User: The target is Protein DVR-1 homolog from Strongylocentrotus purpuratus: PDTDNDIASRDSASSLNSDWQCKRKNLFVNFEDLDWQEWIIAPLGYVAFYCQGECAFPLNGHANATNHAIVQTLVHHMSPSHVPQPCCAPTKLSPITVLYYDDSRNVVLKKYKNMVVRACGCL
The starting design is a 69-residue minibinder: MSKKMRRLMRKAGVSRSQAIGASIVLYIELAALGESPETIREAFEDMLEQAAGNPDYRAFFDAFDDDDQ

Modelled complex:
Amino acid sequence: PDTDNDIASRDSASSLNSDWQCKRKNLFVNFEDLDWQEWIIAPLGYVAFYCQGECAFPLNGHANATNHAIVQTLVHHMSPSHVPQPCCAPTKLSPITVLYYDDSRNVVLKKYKNMVVRACGCL
Amino acid sequence: MSKKMRRLMRKAGVSRSQAIGASIVLYIELAALGESPETIREAFEDMLEQAAGNPDYRAFFDAFDDDDQ
Repeated sequence: PDTDNDIASRDSASSLNSDWQCKRKNLFVNFEDLDWQEWIIAPLGYVAFYCQGECAFPLNGHANATNHAIVQTLVHHMSPSHVPQPCCAPTKLSPITVLYYDDSRNVVLKKYKNMVVRACGCL
Repeated sequence: MSKKMRRLMRKAGVSRSQAIGASIVLYIELAALGESPETIREAFEDMLEQAAGNPDYRAFFDAFDDDDQ
């Protein structure tokens, strides 16, 4: 995973340093933190990821930007008070399947859509 | 599952299926903001407590009744 340290890029706001660029960040969901371990059989945790970062001009190739977002980035660069940056958000998502005991102690397998971020982009 | 959490879920009418989905979403949002696991659990318990009397909080959990969750 990349570093989220902003100190190195502070003096070069327009630098090629990608510390601030929209990217996928690690986030581990641990079901024990919710005290679910007694009835969730699998998984006991998973990496969900999340999107964070700037969609400022110039967008790099990893920004996965739409044509609209590229134009919006340019307009924001020229007139920041009129148009906001595009949003850093998921462009691909995947489900997670959870195996657990219901209230009647039956084993249930359920698919939860859109719980894993596979890619982030500027939209 | 703690006795408190089980009681709150029962009173709110929140199924385990709903609890899993709703708690994951809450976990992701709060953890991305740097909140501790303890704070996340307390927030979830508070939402359950509120759901018994507040339609907006109830609607959050109802979102996870869908078969494609």
Where does it sit?

Expert: Its second helix lies across target strands bearing Leu27, Tyr46, Tyr100 and Tyr112. Alongside are a short target helix with Phe31, Asp33 and Leu34, and loops with Trp36, Trp39 and Asp103. None of these binders has been made or tested; all structures and outcomes are predictions.

User: Take that design as the current lead. Explain what the replacement Tyr27→Val does to binding.

Expert: Binder Tyr27, in helix 2, rests against target Val29, Asp33 and Leu34 and hydrogen-bonds to Asp33. Valine is predicted to impair binding severely. No reliable pose emerges, perhaps because valine has neither the ring's reach nor its hydroxyl.

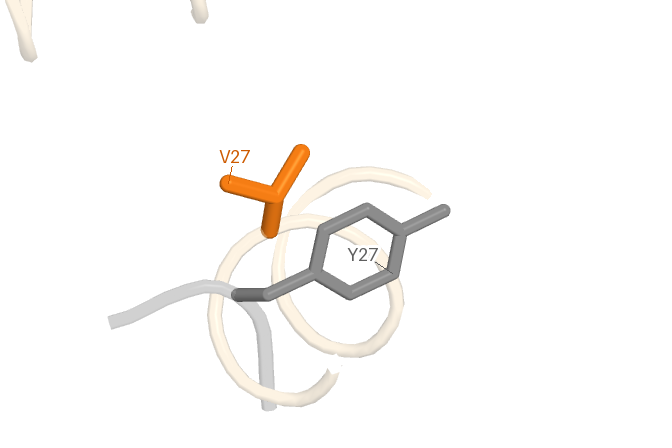
Tyr27→Val, with the earlier binder laid onto the new pose, the old side chain gray, the new one orange, and no target residues (blue elsewhere) drawn. In every panel, a dashed line is a polar contact in that particular model; the text follows the consensus of the predictions, so the two can differ.

User: Is Arg16→Pro a help, a hindrance, or neither?

Expert: Binder Arg16, in helix 2, contacts target Trp39, Tyr100 and Asp102, hydrogen-bonds to the backbone of Tyr101 and Asp102, and forms a salt bridge with Asp103. Probably a hindrance, as modelled. Proline touches the same patch without those polar bonds, which may account for the difference.

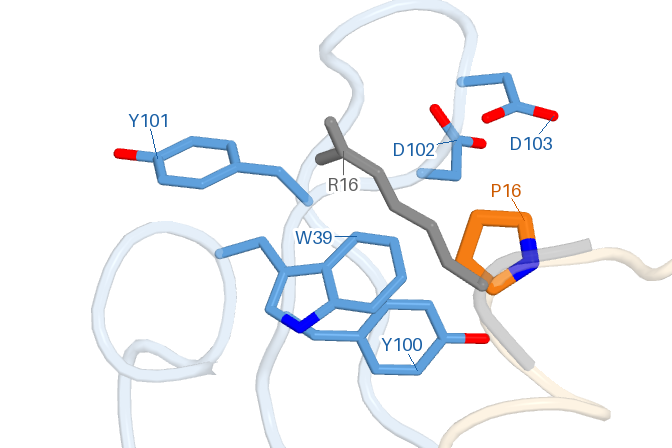
Arg16→Pro beside target Trp39, Tyr100, Tyr101, Asp102 and Asp103.

User: How would Ile24→Met change the interaction?

Expert: Binder Ile24, in helix 2, meets target Phe31, Tyr46 and Met115. The prediction is that little would change. Methionine also reaches target Ile96 and Tyr112, but either hydrophobic side chain seems adequate. The lead keeps isoleucine.

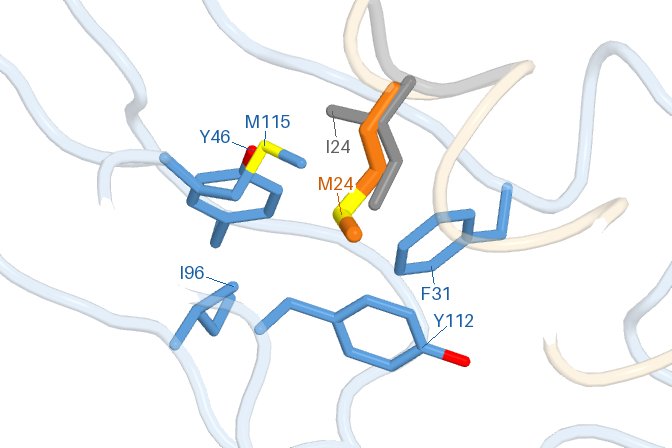
Ile24→Met among target Phe31, Tyr46, Ile96, Tyr112 and Met115.

User: Report the expected outcome of Gly21→Val relative to the current lead.

Expert: Binder Gly21, in helix 2, only grazes target Tyr112 and Met115. Expected binding is comparable, so glycine stays. Valine settles against target Tyr112 while binder Ser17 loses its backbone hydrogen bond to that residue, possibly an even trade.

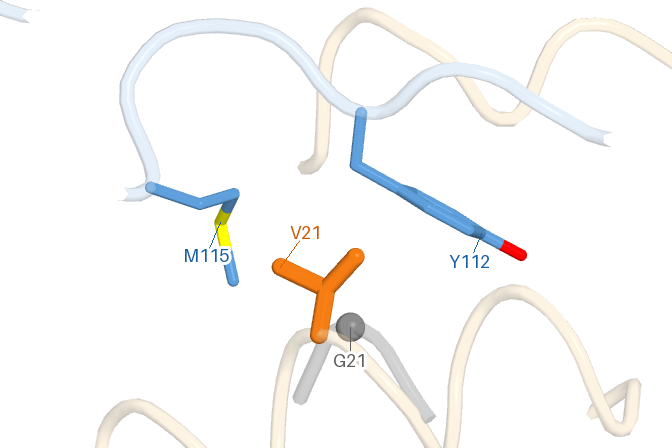
Gly21→Val near target Tyr112 and Met115.

User: What does Ser2→Tyr do to binding?

Expert: Binder Ser2, in the opening loop, has only faint contact with target Asp35. Tyrosine greatly impairs predicted binding. The design cannot be placed with confidence, and so small an original contact does not explain why.

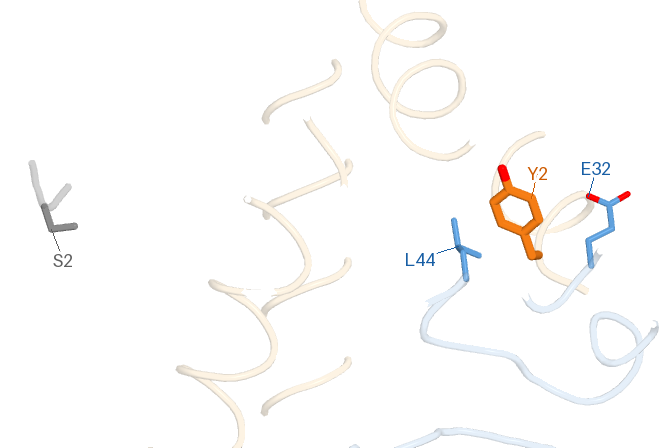
Ser2→Tyr with target Glu32 and Leu44, the earlier binder laid onto the new pose.

User: What is your verdict on Tyr27→Lys?

Expert: This removes the binder ring that covers target Val29 and Leu34 and bonds to Asp33. A hindrance, by prediction. The pose is uncertain. Lysine could in principle pair with target Asp33, but the valine and lysine designs together suggest that the broad aromatic surface matters.

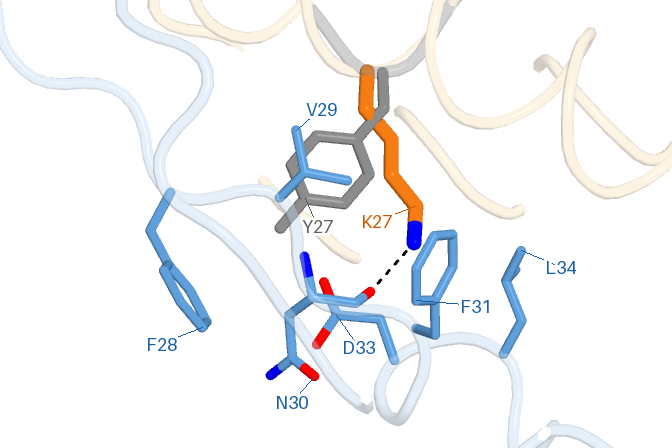
Tyr27→Lys with target Val29, Phe31, Asp33 and Leu34.

User: How would Arg16→Asn affect the interaction?

Expert: Binder Arg16 spans from target Trp39 and Tyr100 to the acidic Asp103. Asparagine would probably weaken the modelled interaction. It still touches target Trp39 and hydrogen-bonds to Asp103 and the Tyr101 backbone, but a short neutral amide cannot form the salt bridge, a plausible cost.

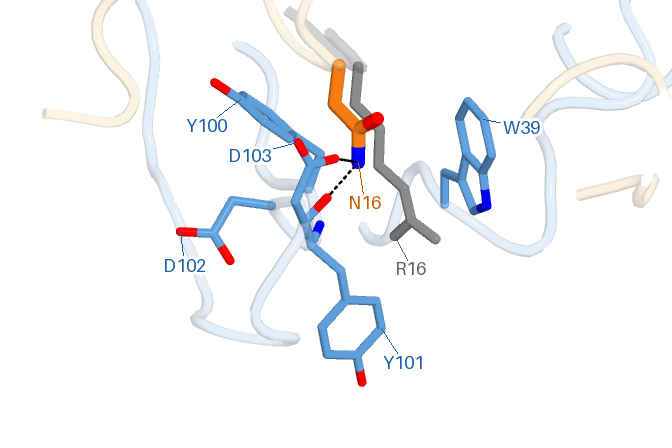
Arg16→Asn beside target Trp39, Tyr101 and Asp103.

User: Report the expected outcome of Asp66→Tyr.

Expert: Binder Asp66, in the closing loop, just brushes target Lys110. Predicted binding is probably impaired relative to the lead. Tyrosine lies against target Lys110, Tyr112 and Lys113, yet losing a negative charge near those lysines may outweigh the added surface.

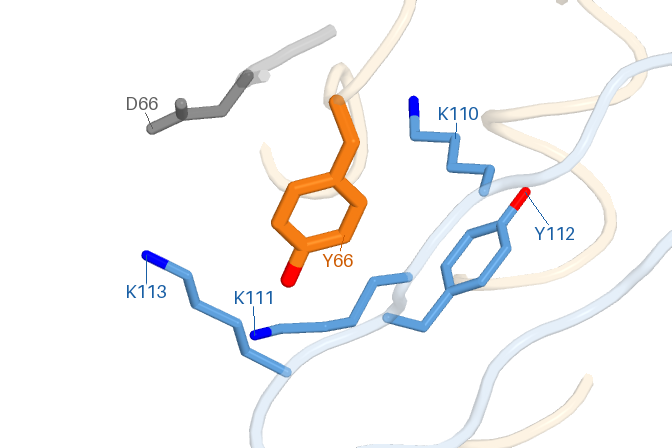
Asp66→Tyr with target Lys110, Lys111, Tyr112 and Lys113.

User: Explain the effect of Arg16→Ser.

Expert: Binder Arg16 supplies the salt bridge to target Asp103 and hydrogen bonds to the adjoining backbone. Serine impairs computed binding and leaves no dependable pose. Like proline and asparagine, it presumably lacks the length and charge this acidic patch favors.

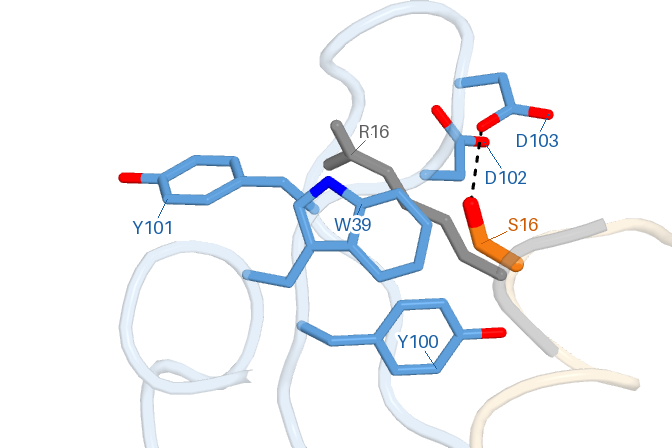
Arg16→Ser with target Trp39, Tyr100, Asp102 and Asp103.

User: Does Met5→Trp help, hinder, or neither?

Expert: Binder Met5, in helix 1, scarcely reaches target Leu34 and Trp36. A predicted help, and this design becomes the current lead. The new ring rests on target Trp36, likely giving helix 1 a firmer hold on that loop.

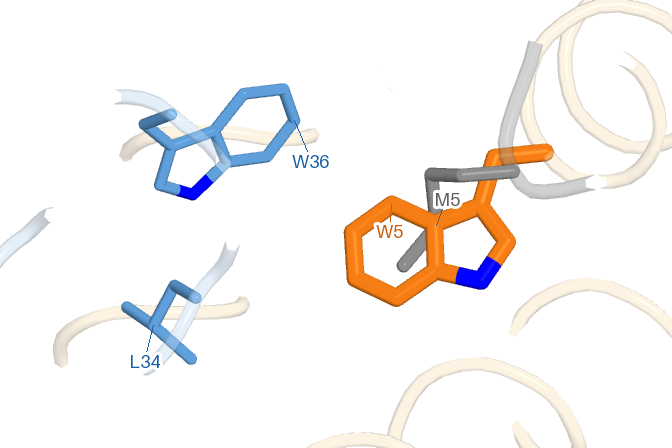
Met5→Trp next to target Leu34 and Trp36.

User: How would Ala32→Pro change the interaction?

Expert: Binder Ala32, at the end of helix 2, touches target Tyr50. Proline would strengthen the predicted interaction slightly, and it joins Trp5 in the lead. Its ring meets both target Leu27 and Tyr50, so a little extra nonpolar contact may explain the gain.

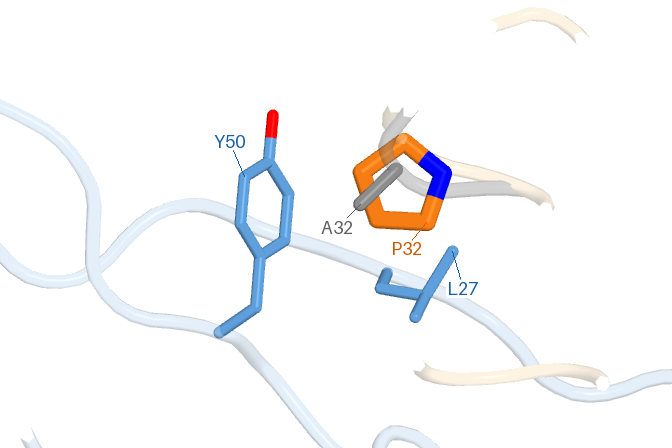
Ala32→Pro beside target Leu27 and Tyr50.

User: What is expected of Ser23→Phe against this lead?

Expert: Binder Ser23, in helix 2, now touches target Leu34 and hydrogen-bonds to Trp36. Binding is expected to be impaired. Phenylalanine contacts target Phe31, Leu34 and Trp36 but forfeits the hydrogen bond, while binder Tyr27 loses its hold on target Asp33 and Leu34. That suggests crowding.

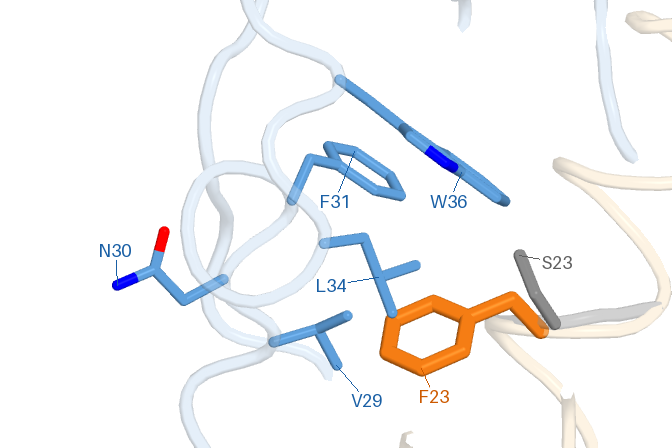
Ser23→Phe among target Phe31, Leu34 and Trp36.

User: Explain what Ser23→Ile does.

Expert: The binder's small serine sits by target Leu34, bonded to Trp36. Isoleucine sharply impairs modelled binding. It touches target Phe31, Leu34 and Trp36, but the hydrogen bond goes, and binder Trp5 and Ile20 both lose contact with target Trp36. Again, bulk here appears to displace useful neighbors.

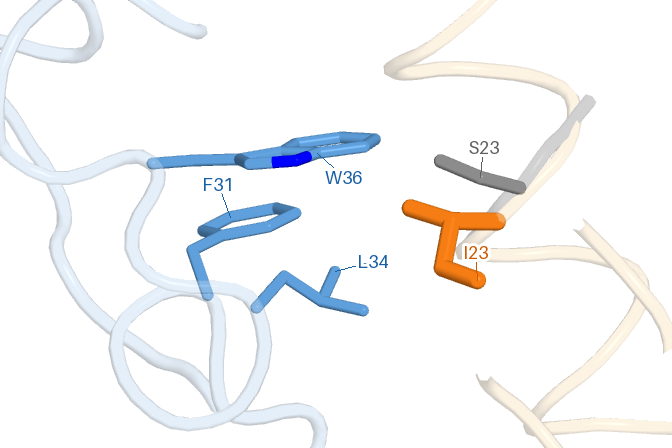
Ser23→Ile with target Phe31, Leu34 and Trp36.

User: Your verdict on Ile20→Tyr?

Expert: Binder Ile20, in helix 2, nestles among target Trp36, Ile40, Tyr100 and Tyr112. A major hindrance, the predictions say. No trustworthy pose results, possibly because a long, rigid ring fits this hydrophobic hollow poorly.

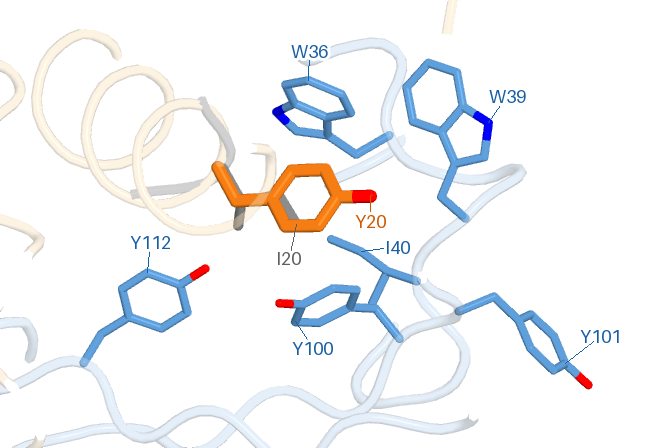
Ile20→Tyr with target Trp36, Ile40, Tyr100 and Tyr112.

User: How would Ala31→Met alter the interaction?

Expert: Binder Ala31, in helix 2, only skims target Leu27 in the current lead. The replacement likely wouldn't change predicted binding. Methionine also makes only glancing contact there, so its extra length apparently finds little to hold. Alanine stays.

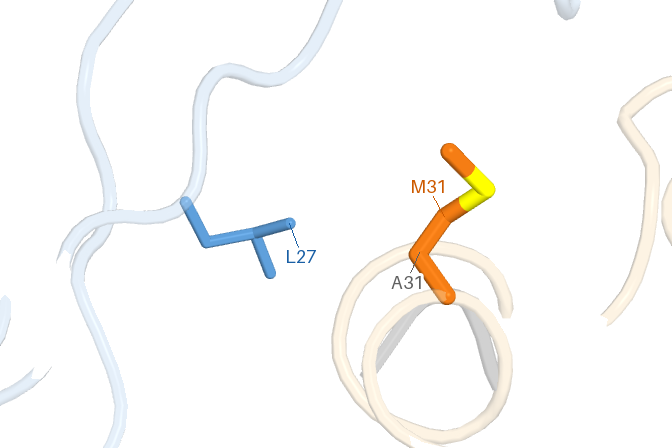
Ala31→Met near target Leu27.

User: Report the expected outcome of Trp5→Arg.

Expert: Binder Trp5 leans on target Leu34 and Trp36. Expected binding is improved, making this design, with Pro32 retained, the current lead. Arginine keeps contact with target Trp36 and hydrogen-bonds to the Leu34 backbone. It plausibly provides packing as tryptophan does while adding a polar anchor.

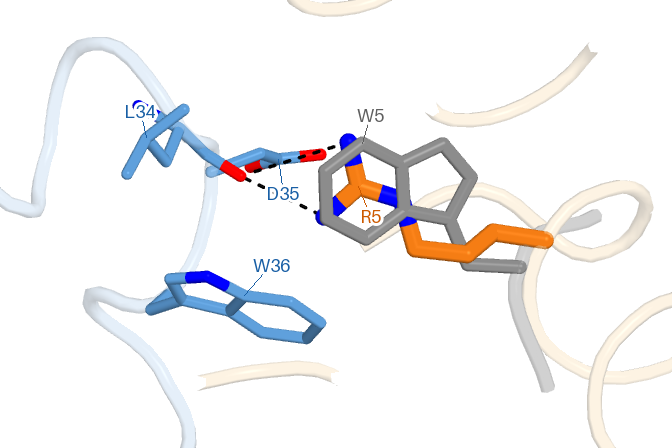
Trp5→Arg beside target Leu34, Asp35 and Trp36.

User: What does Arg10→Lys do to binding?

Expert: Binder Arg10, in helix 1, has no consistent contact with the target. The replacement leaves computed binding about the same and is not kept. Lysine finds no lasting partner either, and it preserves the charge, which likely explains the indifference.

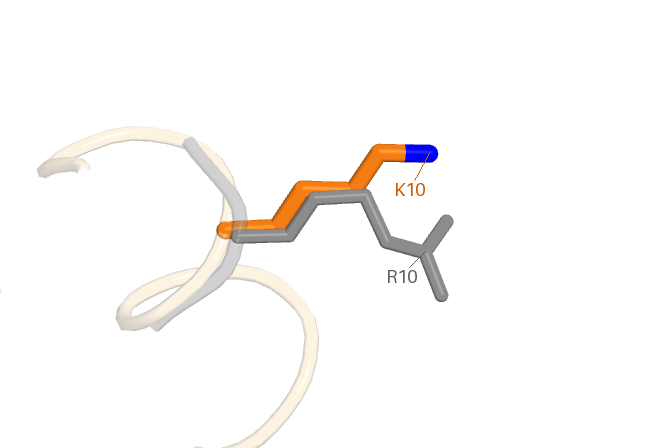
Arg10→Lys, with no target residue near enough to draw.

User: Is Ile20→Phe a help, a hindrance, or neither?

Expert: Binder Ile20 still occupies the space between target Trp36, Ile40, Tyr100 and Tyr112. A hindrance, as predicted. Phenylalanine newly reaches target Phe31, Trp39 and Met115 but gives up Tyr100, and binder Arg16 loses contact with target Tyr100 and its bond to the Tyr101 backbone. A ring seems too bulky here, and tyrosine's hydroxyl may add a further burial cost.

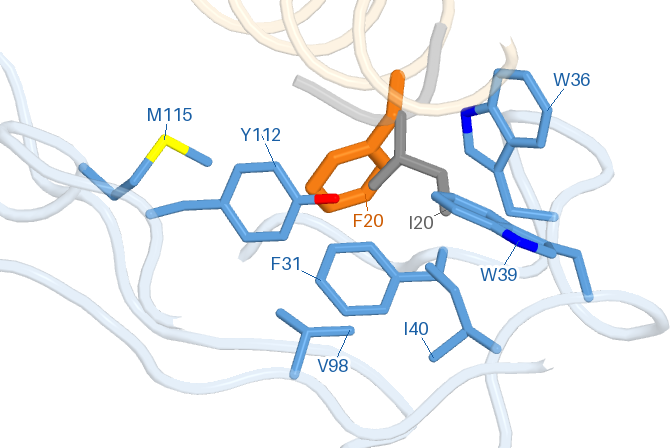
Ile20→Phe among target Phe31, Trp36, Trp39, Ile40, Tyr112 and Met115.

User: Which design comes out best overall?

Expert: The one carrying Met5→Arg + Ala32→Pro: MSKKRRRLMRKAGVSRSQAIGASIVLYIELAPLGESPETIREAFEDMLEQAAGNPDYRAFFDAFDDDDQ
Its predicted binding is far better than the starting design's, and its interface is modelled with confidence.

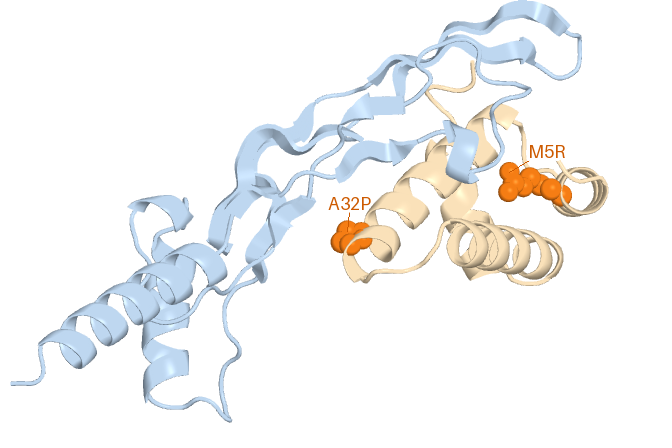
The final complex, with the target pale blue, the binder pale orange, and binder Arg5 and Pro32 as orange spheres.

User: What does this target want from a binder?

Expert: The predictions favor an interface carried by helix 2. Binder position 16 suits a long, positive arginine reaching target Asp103 and the nearby backbone. Position 20 suits a compact hydrophobic isoleucine among the target's aromatic rings. Position 23 suits a small serine that hydrogen-bonds to target Trp36, and position 27 a tyrosine that covers target Val29 and Leu34 while bonding to Asp33.

The predicted gains lie at the edges. At binder position 5, tryptophan helps, and arginine, engaging target Trp36 and the Leu34 backbone, does better still. Proline at 32 adds a little against target Leu27 and Tyr50. Binder positions 10, 21, 24 and 31 accept the replacements tried without clear benefit.

On the binder, the predictions argue against rings at 20, bulk at 23, valine or lysine at 27, and tyrosine at 2. They also disfavor serine at 16, and probably proline or asparagine there and tyrosine at 66. A larger side chain often touches more of the target, yet can lower predicted binding when its neighbors lose their own contacts.